The starting design is a 114-residue nanobody modelled against a bacterial protein that contains the DNA-binding domain of a methylated-DNA-[protein]-cysteine S-methyltransferase. All structures and binding outcomes here come from computational prediction, and none has been measured experimentally. Residues are numbered sequentially along each chain, not by an antibody scheme.

Target sequence: MQGKVQQTEFYRKIVAVVCSIPPGRVASYGQVAALAGFPGYARHVSRVLRAVPDGDEVPWHRVLSAEGRVRIPHAAGAQVQRQLLLQEGVAVDGRRVDLKRFGWDPFAGK

Starting nanobody sequence: QVQLVESGGGLVQVGGSLRLSCVVSGSIRSLASTGWYRQAPGKRREMVADIMRFDVILYAGSVKGRFTISRDNAKKTSYLQMNNVKPEDTGVYYCRLTRKGDYWGQGTQVTVSS

This is the structural model for those sequences.
């Protein structure tokens, strides 16, 4: 099951995009989907990230809601996500990240 | 620990070709996401091409069909083949590696002349 899911074009492109988010930057689920070539598939991005095996070094913690809210994008939970973001110098105010300040812009190298 | 060194830049005539190389050194096992960016004088740095995990490739629209990004993981090297170059391709070309950290080279100048 996991091997077949991991071989799908959607899974591969989503994981590839997420793995390209640099430390200290964040992206929304919608941004990830659009960059992967699947605009409008934002809610499917979270399903992919929850399916990533624990040993894979996919930086799921860098993916947030469009409002910049820290949620539960992975089995590890929102508190782990907050801690990982703080370790990278991303300010988290309660459960919010300022996407204007920390948003990833892959086309500008930011 | 991790260093990126670009080479292969120089003067090239309009319509010509040039191949840039980026050698990654240091303690790194793979080139998961390696990209090329460029900056012309007075302009913002912009993405040219990025080769990501699973060999997912993204090109800027302005270079699609003319430039080709590739890599050789055994040599820890990324390549940018620039064909049919135009004056607007002039700029400093930077290699970027995103893997746990975010690493940039110092850049190599490409100048397109008629």
């Amino acid at each position: 099951m996991q091997g077949k899911v991991q071989q799908t074009e959607f899974y591969r492109k989503i994981v590839a995009v997420v793995c390209s988010i640099p430390p200290g930057r964040v992206a929304s689920y919608g941004q990830v989907a659009a960059l992967a070539g699947f605009p409008g598939y934002a809610r499917h991005v979270s399903r992919v990230l929850r399916a990533v095996p624990d040993g894979d070094e996919v930086p799921w913690h860098r993916v947030l809601s469009a409002e910049g809210r820290v949620r539960i994008p992975h089995a590890a939970g929102a508190q782990v996500q907050r801690q990982l973001l703080l370790q990278e110098g991303v300010a988290v105010d309660g459960r919010r990240v300022d996407l204007k300040r920390f948003g990833w812009d892959p086309f500008a190298g930011k | 620990q991790v260093q990126l060194v670009e080479s292969g830049g120089g003067l090239v005539q309009v319509g010509g070709s040039l191949r840039l190389s980026c050698v990654v050194s240091g303690s790194i096992r793979s080139l998961a996401s390696t990209g090329w960016y460029r900056q012309a004088p007075g302009k913002r740095r912009e993405m040219v091409a990025d080769i990501m995990r699973f060999d997912v490739i993204l090109y800027a629209g302005s270079v699609k069909g003319r430039f080709t990004i590739s890599r050789d993981n055994a040599k820890k090297t990324s390549y940018l083949q620039m064909n049919n170059v135009k004056p607007e391709d002039t700029g400093v070309y930077y290699c970027r590696l995103t893997r746990k950290g975010d690493y940039w080279g110092q850049g190599t100048q490409v100048t397109v002349s008629s």

CDR2 lies along a target helix, with its Met52, Arg53, Phe54 and Val56 covering the stretch from target Arg12 to Ser20. Arg53 also forms a salt bridge with target Asp56, and Ser33 of CDR1 hydrogen-bonds to target Ser20. In CDR3, Thr98 rests on target Ser20 and Pro22, Asp102 lies against target Pro22 and Pro23, and Arg99 pairs with target Glu57. Framework residues Tyr37 and Met47, with Leu58 of CDR2, meet the target's C-terminal segment at Pro106, Phe107 and Gly109, while framework Arg44 sits near the like charge of target Lys110. Every change below is made in the binder, on the running best.

The first candidate, Lys100→Arg in CDR3, ranks about level with the start. The lysine only grazes target Pro23 and Glu57, whereas the arginine forms a salt bridge with Glu57, and binder Arg53 gains contact with target Cys19. Binder Arg99 already pairs with that glutamate, so another positive partner may add little. The start remains the running best.

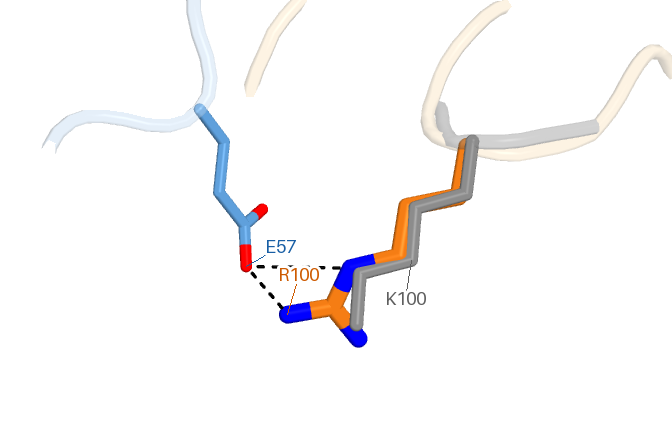
Lys100→Arg near target Glu57, with the old side chain in gray, the new one in orange and target residues in blue. Only one of the repeated predictions is pictured each time, with dashes for its possible hydrogen bonds; a bond that most other predictions lack is treated as absent in the text.

Thr98→Asn, Arg99→Pro and Asp102→Arg, made together in CDR3, rank far worse. The candidate cannot be placed reliably on the target, so its contacts are unknown. The changes replace the residues lying on target Ser20, Pro22 and Pro23 and remove a charged partner of target Glu57, and proline may also distort the loop. Their separate effects cannot be resolved.

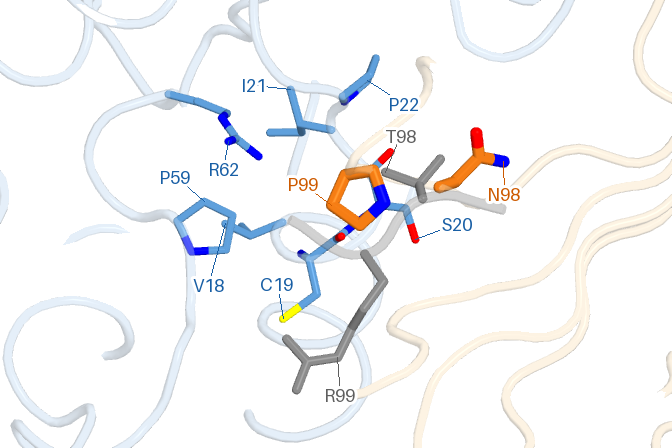
Arg99→Pro and Thr98→Asn, overlaid on the earlier design's pose, with target Val18 to Pro22, Pro59 and Arg62.

Val56→Phe in CDR2 is predicted to boost binding. Both side chains sit against Lys13 and Ala16 of the target helix, so the gain comes without a clear new partner. The larger ring probably covers more of the alanine and the hydrocarbon part of the lysine, burying more nonpolar surface. This candidate becomes the running best, and Phe56 is carried forward.

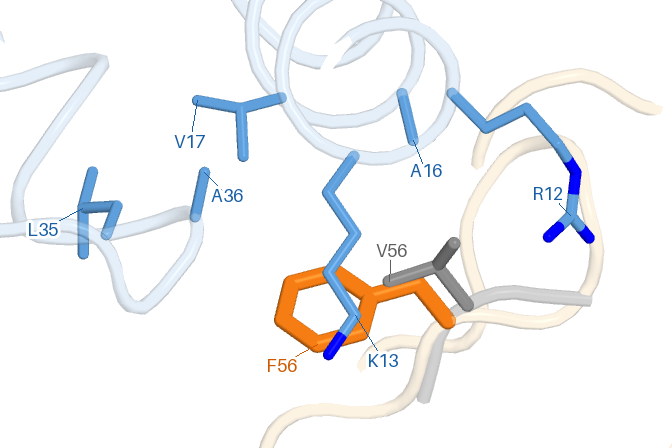
Val56→Phe beside target Arg12, Lys13, Ala16, Val17, Leu35 and Ala36.

Lys100→Ser leaves the ranking essentially unchanged. In the running best, Lys100 lies against target Glu57 and forms a salt bridge with it, while the short serine merely brushes target Pro23 and Arg62. Binder Trp104 picks up contact with target Gly109. Since neither gaining nor losing an ion pair at position 100 has moved the prediction, that pair appears dispensable. Lys100 stays.

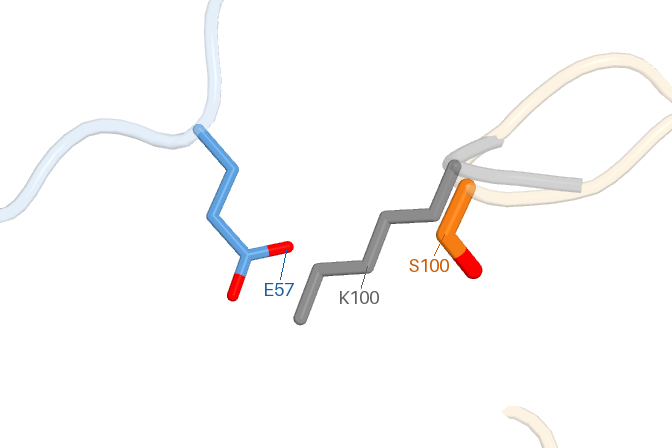
Lys100→Ser and target Glu57.

The combination of Met52→Ser in CDR2 with Gly101→Ser and Asp102→Asn in CDR3 is strongly disfavored by the calculation, and no dependable binding geometry emerges. Met52 normally spans target Ala16, Val17 and Ser20, a largely nonpolar patch that a small polar serine would cover poorly. That is a plausible cause, but the candidate also alters the flexible glycine near target Pro23 and the aspartate lying on target Pro22 and Pro23, so the loss cannot be assigned to one change.

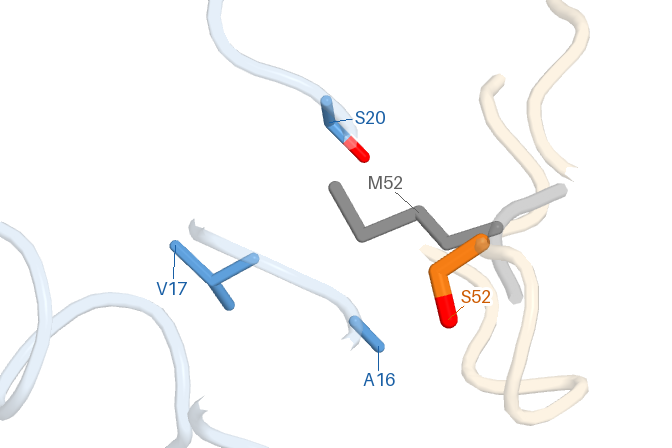
Met52→Ser, superimposed on the earlier design's pose, with target Ala16, Val17 and Ser20.

Arg96→Lys, at the base of CDR3, ranks far worse. The arginine makes only slight contact with target Pro22 and Gly109, and the lysine holds no consistent contact at all. Binder Trp104 reaches target Gly109, but Thr98 loses target Pro22 and Asp102 loses target Pro23. The charge is preserved, so the shape and hydrogen-bonding capacity of arginine probably matter, perhaps by holding CDR3 in position over the two prolines.

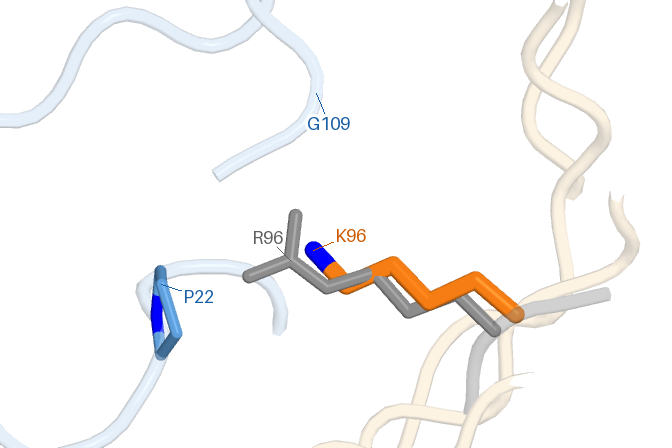
Arg96→Lys with target Pro22 and Gly109.

A candidate carrying Ser33→Gly in CDR1 with Arg53→Ala and Phe54→Tyr in CDR2 is predicted to diminish binding greatly. Glycine gives up the serine's contact with target Ser20. Alanine keeps only target Ala16, losing the arginine's packing on target Val15 and Cys19 and its salt bridge to target Asp56. Tyrosine sits on target Arg12 and Val15 just as phenylalanine does. The two shortened side chains are therefore the likelier causes, although neither is tested alone.

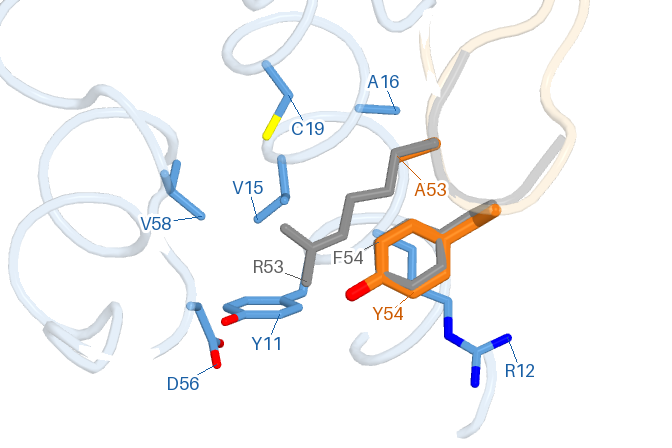
Arg53→Ala and Phe54→Tyr among target Tyr11, Arg12, Val15, Ala16, Cys19, Asp56 and Val58.

With Asp50→Glu in CDR2, the calculation shows no clear preference. The aspartate is at the fringe of target Ser20, and the longer glutamate finds no lasting partner. The change keeps the charge and sacrifices only a marginal contact, which fits the neutral result. It is not adopted.

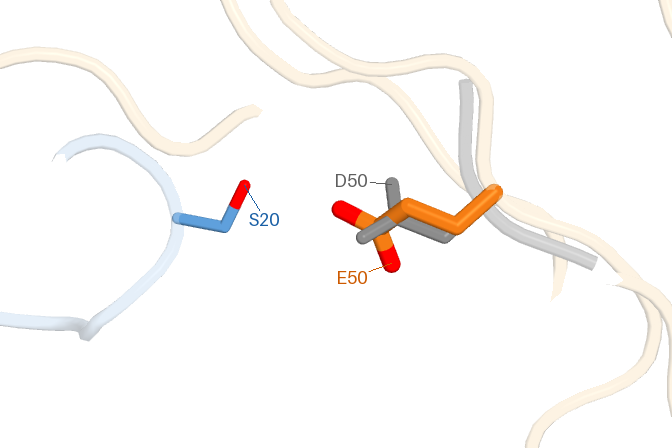
Asp50→Glu near target Ser20.

Arg53→Glu, Arg96→Gln and Asp102→Ser together rank far below the running best, leaving the binder's placement uncertain. Glutamate at position 53 would face target Asp56 with a like charge where there had been a salt bridge. The candidate also removes Arg96, already sensitive to a milder change, and shortens the side chain resting on target Pro22 and Pro23. Any of these could contribute.

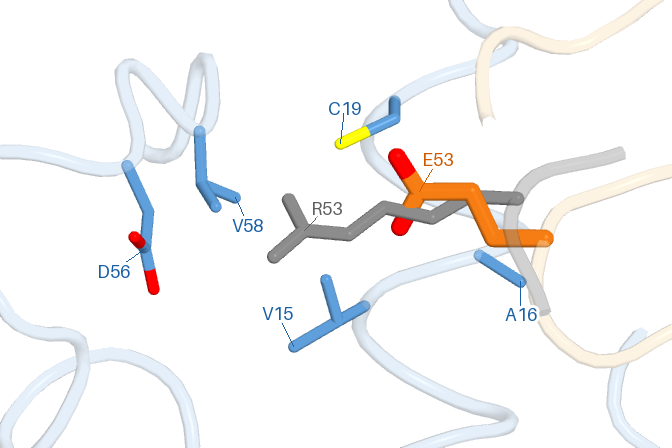
Arg53→Glu with target Val15, Ala16, Cys19, Asp56 and Val58.

Made alone, Arg96→Glu is heavily disfavored by the calculation. The light contacts with target Pro22 and Gly109 give way to a model with no trustworthy docking position. Both keeping the charge with lysine and reversing it with glutamate carry a large penalty, which suggests a specific need for arginine. Its sparse direct contacts do not explain an effect of this size.

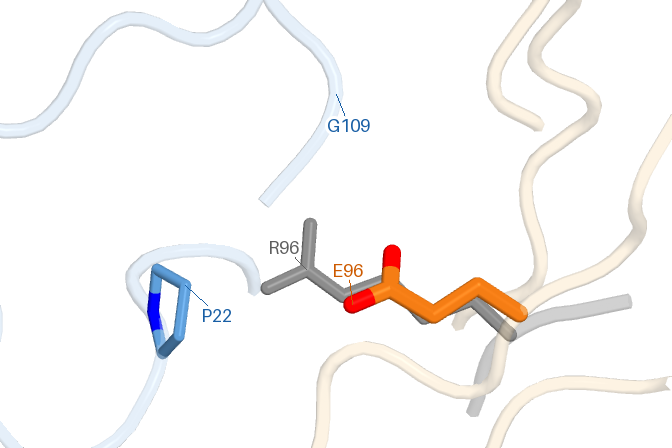
Arg96→Glu beside target Pro22 and Gly109.

Ala32→Ser, Phe56→Val and Lys100→Leu in combination rank worse. Position 32 in CDR1 stays clear of the target with either residue. Valine still meets target Lys13 and Ala16, while leucine loses the salt bridge and only skims target Pro23 and Glu57. Binder Thr98 gains a hydrogen bond to the backbone of target Ser20, but the candidate still trails. Because position 100 has tolerated other residues and the return to Val56 undoes an isolated gain, losing the aromatic ring is the most likely explanation.

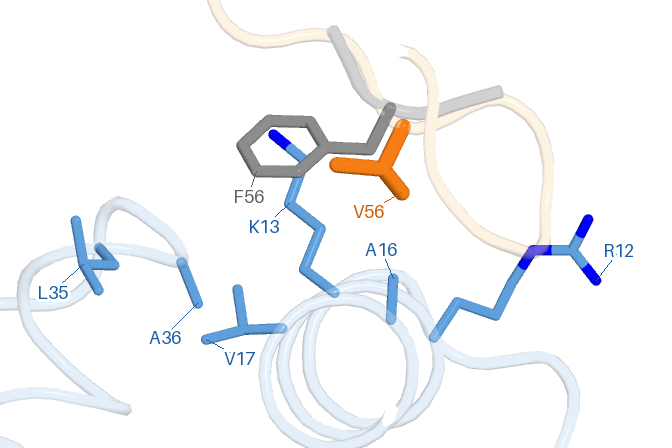
Phe56→Val with target Arg12, Lys13, Ala16, Val17, Leu35 and Ala36.

For Arg53→Pro, Lys100→Asp and Asp102→Arg, the prediction is sharply diminished binding, with no credible arrangement of the complex. Proline cannot reproduce the arginine's reach along the target helix to Asp56, and it constrains the CDR2 backbone. Aspartate at position 100 would put a negative charge near target Glu57, and arginine at 102 brings a bulky, oppositely charged group to the target prolines. The individual contributions remain unknown.

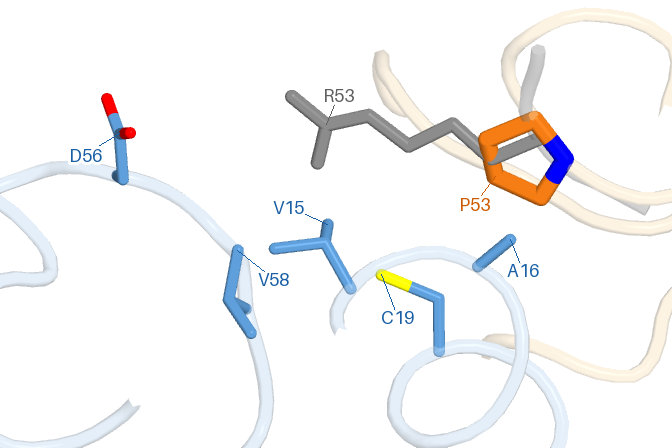
Arg53→Pro and target Val15, Ala16, Cys19, Asp56 and Val58.

The single change Asp102→Leu is disfavored by the calculation. Leucine lies against target Pro22 and Pro23 as the aspartate does, but binder Thr98 loses its contact with Pro22. A hydrophobic side chain might seem a natural match for proline rings, yet the result suggests that the aspartate does more than pack, possibly helping to shape CDR3 through polar interactions within the binder.

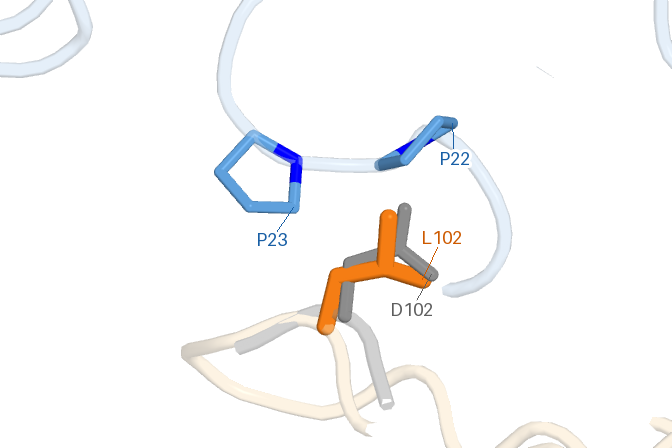
Asp102→Leu against target Pro22 and Pro23.

Thr98→Ser ranks far worse. Threonine is seated on target Ser20 and Pro22, whereas serine makes only faint contacts spread from target Cys19 to Pro23. The hydroxyl is retained and just a methyl group is removed. This points to the branched, nonpolar part of the side chain as what fills the space where the target helix turns into a loop.

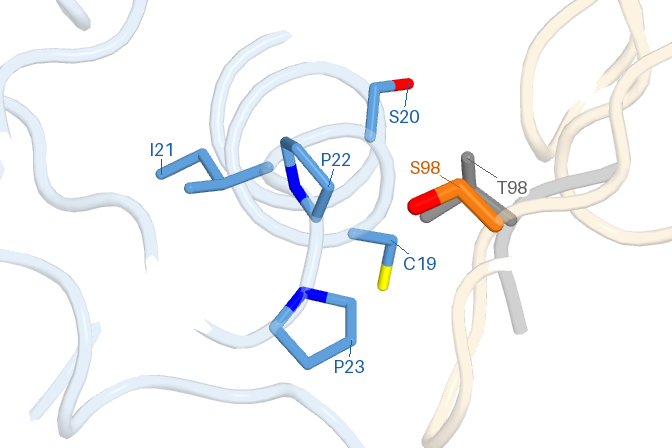
Thr98→Ser with target Cys19, Ser20, Ile21, Pro22 and Pro23.

Leu31→Asn, Phe54→Tyr and Thr98→Val are jointly favored by the calculation. In CDR1, asparagine comes lightly against target Cys19 and Glu57, where leucine has no regular contact. Tyrosine keeps the ring on target Arg12 and Val15, and valine keeps the seat on target Ser20 and Pro22. Valine has threonine's branched shape with a methyl in place of the hydroxyl, which agrees with the inference from serine, but no change can be credited individually. All three are carried forward in the new running best.

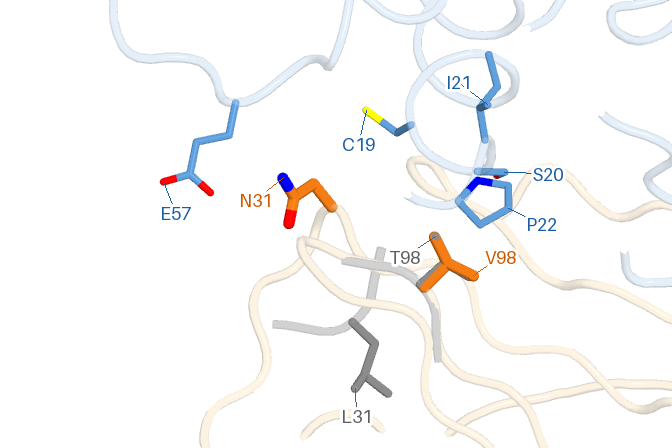
Thr98→Val and Leu31→Asn near target Cys19, Ser20, Ile21, Pro22 and Glu57.

Adding Ala32→Ser, Ile57→Thr and Lys100→Arg yields about the same rank. Binder positions 32 and 57 have no persistent target contact before or after. The arginine loses the lysine's salt bridge and only grazes target Pro23, Glu57 and Arg62. Elsewhere, binder Tyr37 gains a hydrogen bond to the backbone of target Pro106, Leu58 meets target Phe107, and Phe56 shifts from target Val17 and Ala36 toward Arg12. These gains and losses may offset one another, and the changes are not kept.

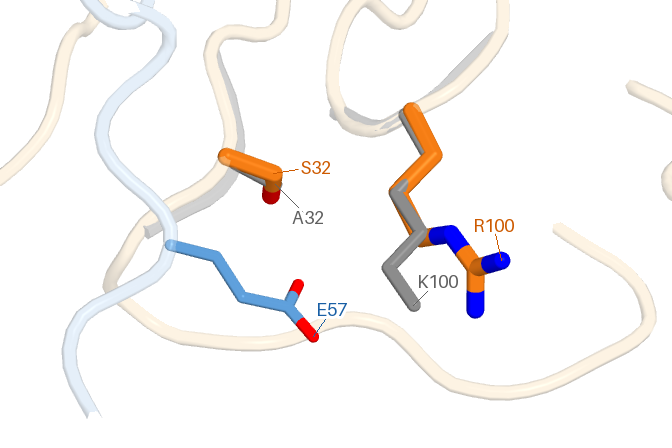
Lys100→Arg and Ala32→Ser, with target Glu57.

The best design overall carries Leu31→Asn, Phe54→Tyr, Val56→Phe and Thr98→Val. It ranks far better than the start, and its interface is predicted with confidence.

Final nanobody sequence: QVQLVESGGGLVQVGGSLRLSCVVSGSIRSNASTGWYRQAPGKRREMVADIMRYDFILYAGSVKGRFTISRDNAKKTSYLQMNNVKPEDTGVYYCRLVRKGDYWGQGTQVTVSS

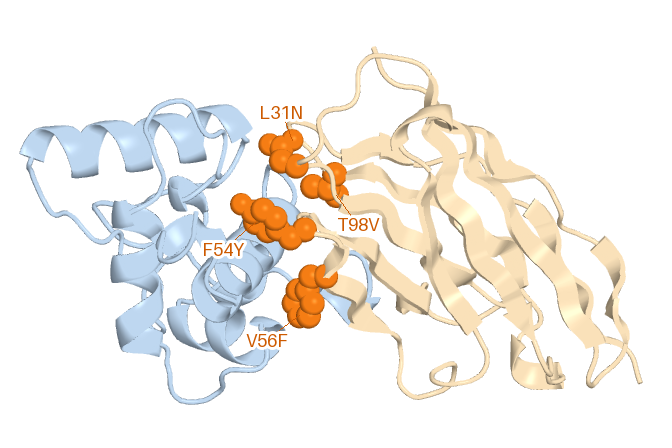
The whole final complex, with the target in pale blue, the binder in pale orange and side chains that differ from the start as orange spheres.

Against this target, the predictions favor broad nonpolar coverage of the helix from Arg12 to Ser20. Binder Phe56, the only gain isolated by a single change, reaches target Lys13, Ala16, Val17 and Ala36 in the final model. Beside it, the favored designs keep an aromatic ring at 54, methionine at 52, serine at 33 and an arginine at 53 that runs along the helix to target Asp56, although these positions are varied only in combination. At target Ser20, Pro22 and Pro23, the calculation prefers a compact branched residue at binder position 98, valine or threonine, together with Arg96 and Asp102.

In the final model, binder Arg29, Arg99 and Lys100 all pair with target Glu57, but the charge at 100 appears optional, and conservative changes at 32, 50 and 57 show no benefit. Framework Tyr37 and Met47 remain on target Gly109 and Phe107, though their importance is untested. The predictions argue against replacing Arg96 even with lysine, trimming position 98 to serine, putting leucine at 102 or shrinking Phe56 back to valine, and, less conclusively, against removing the long side chains at 52 and 53.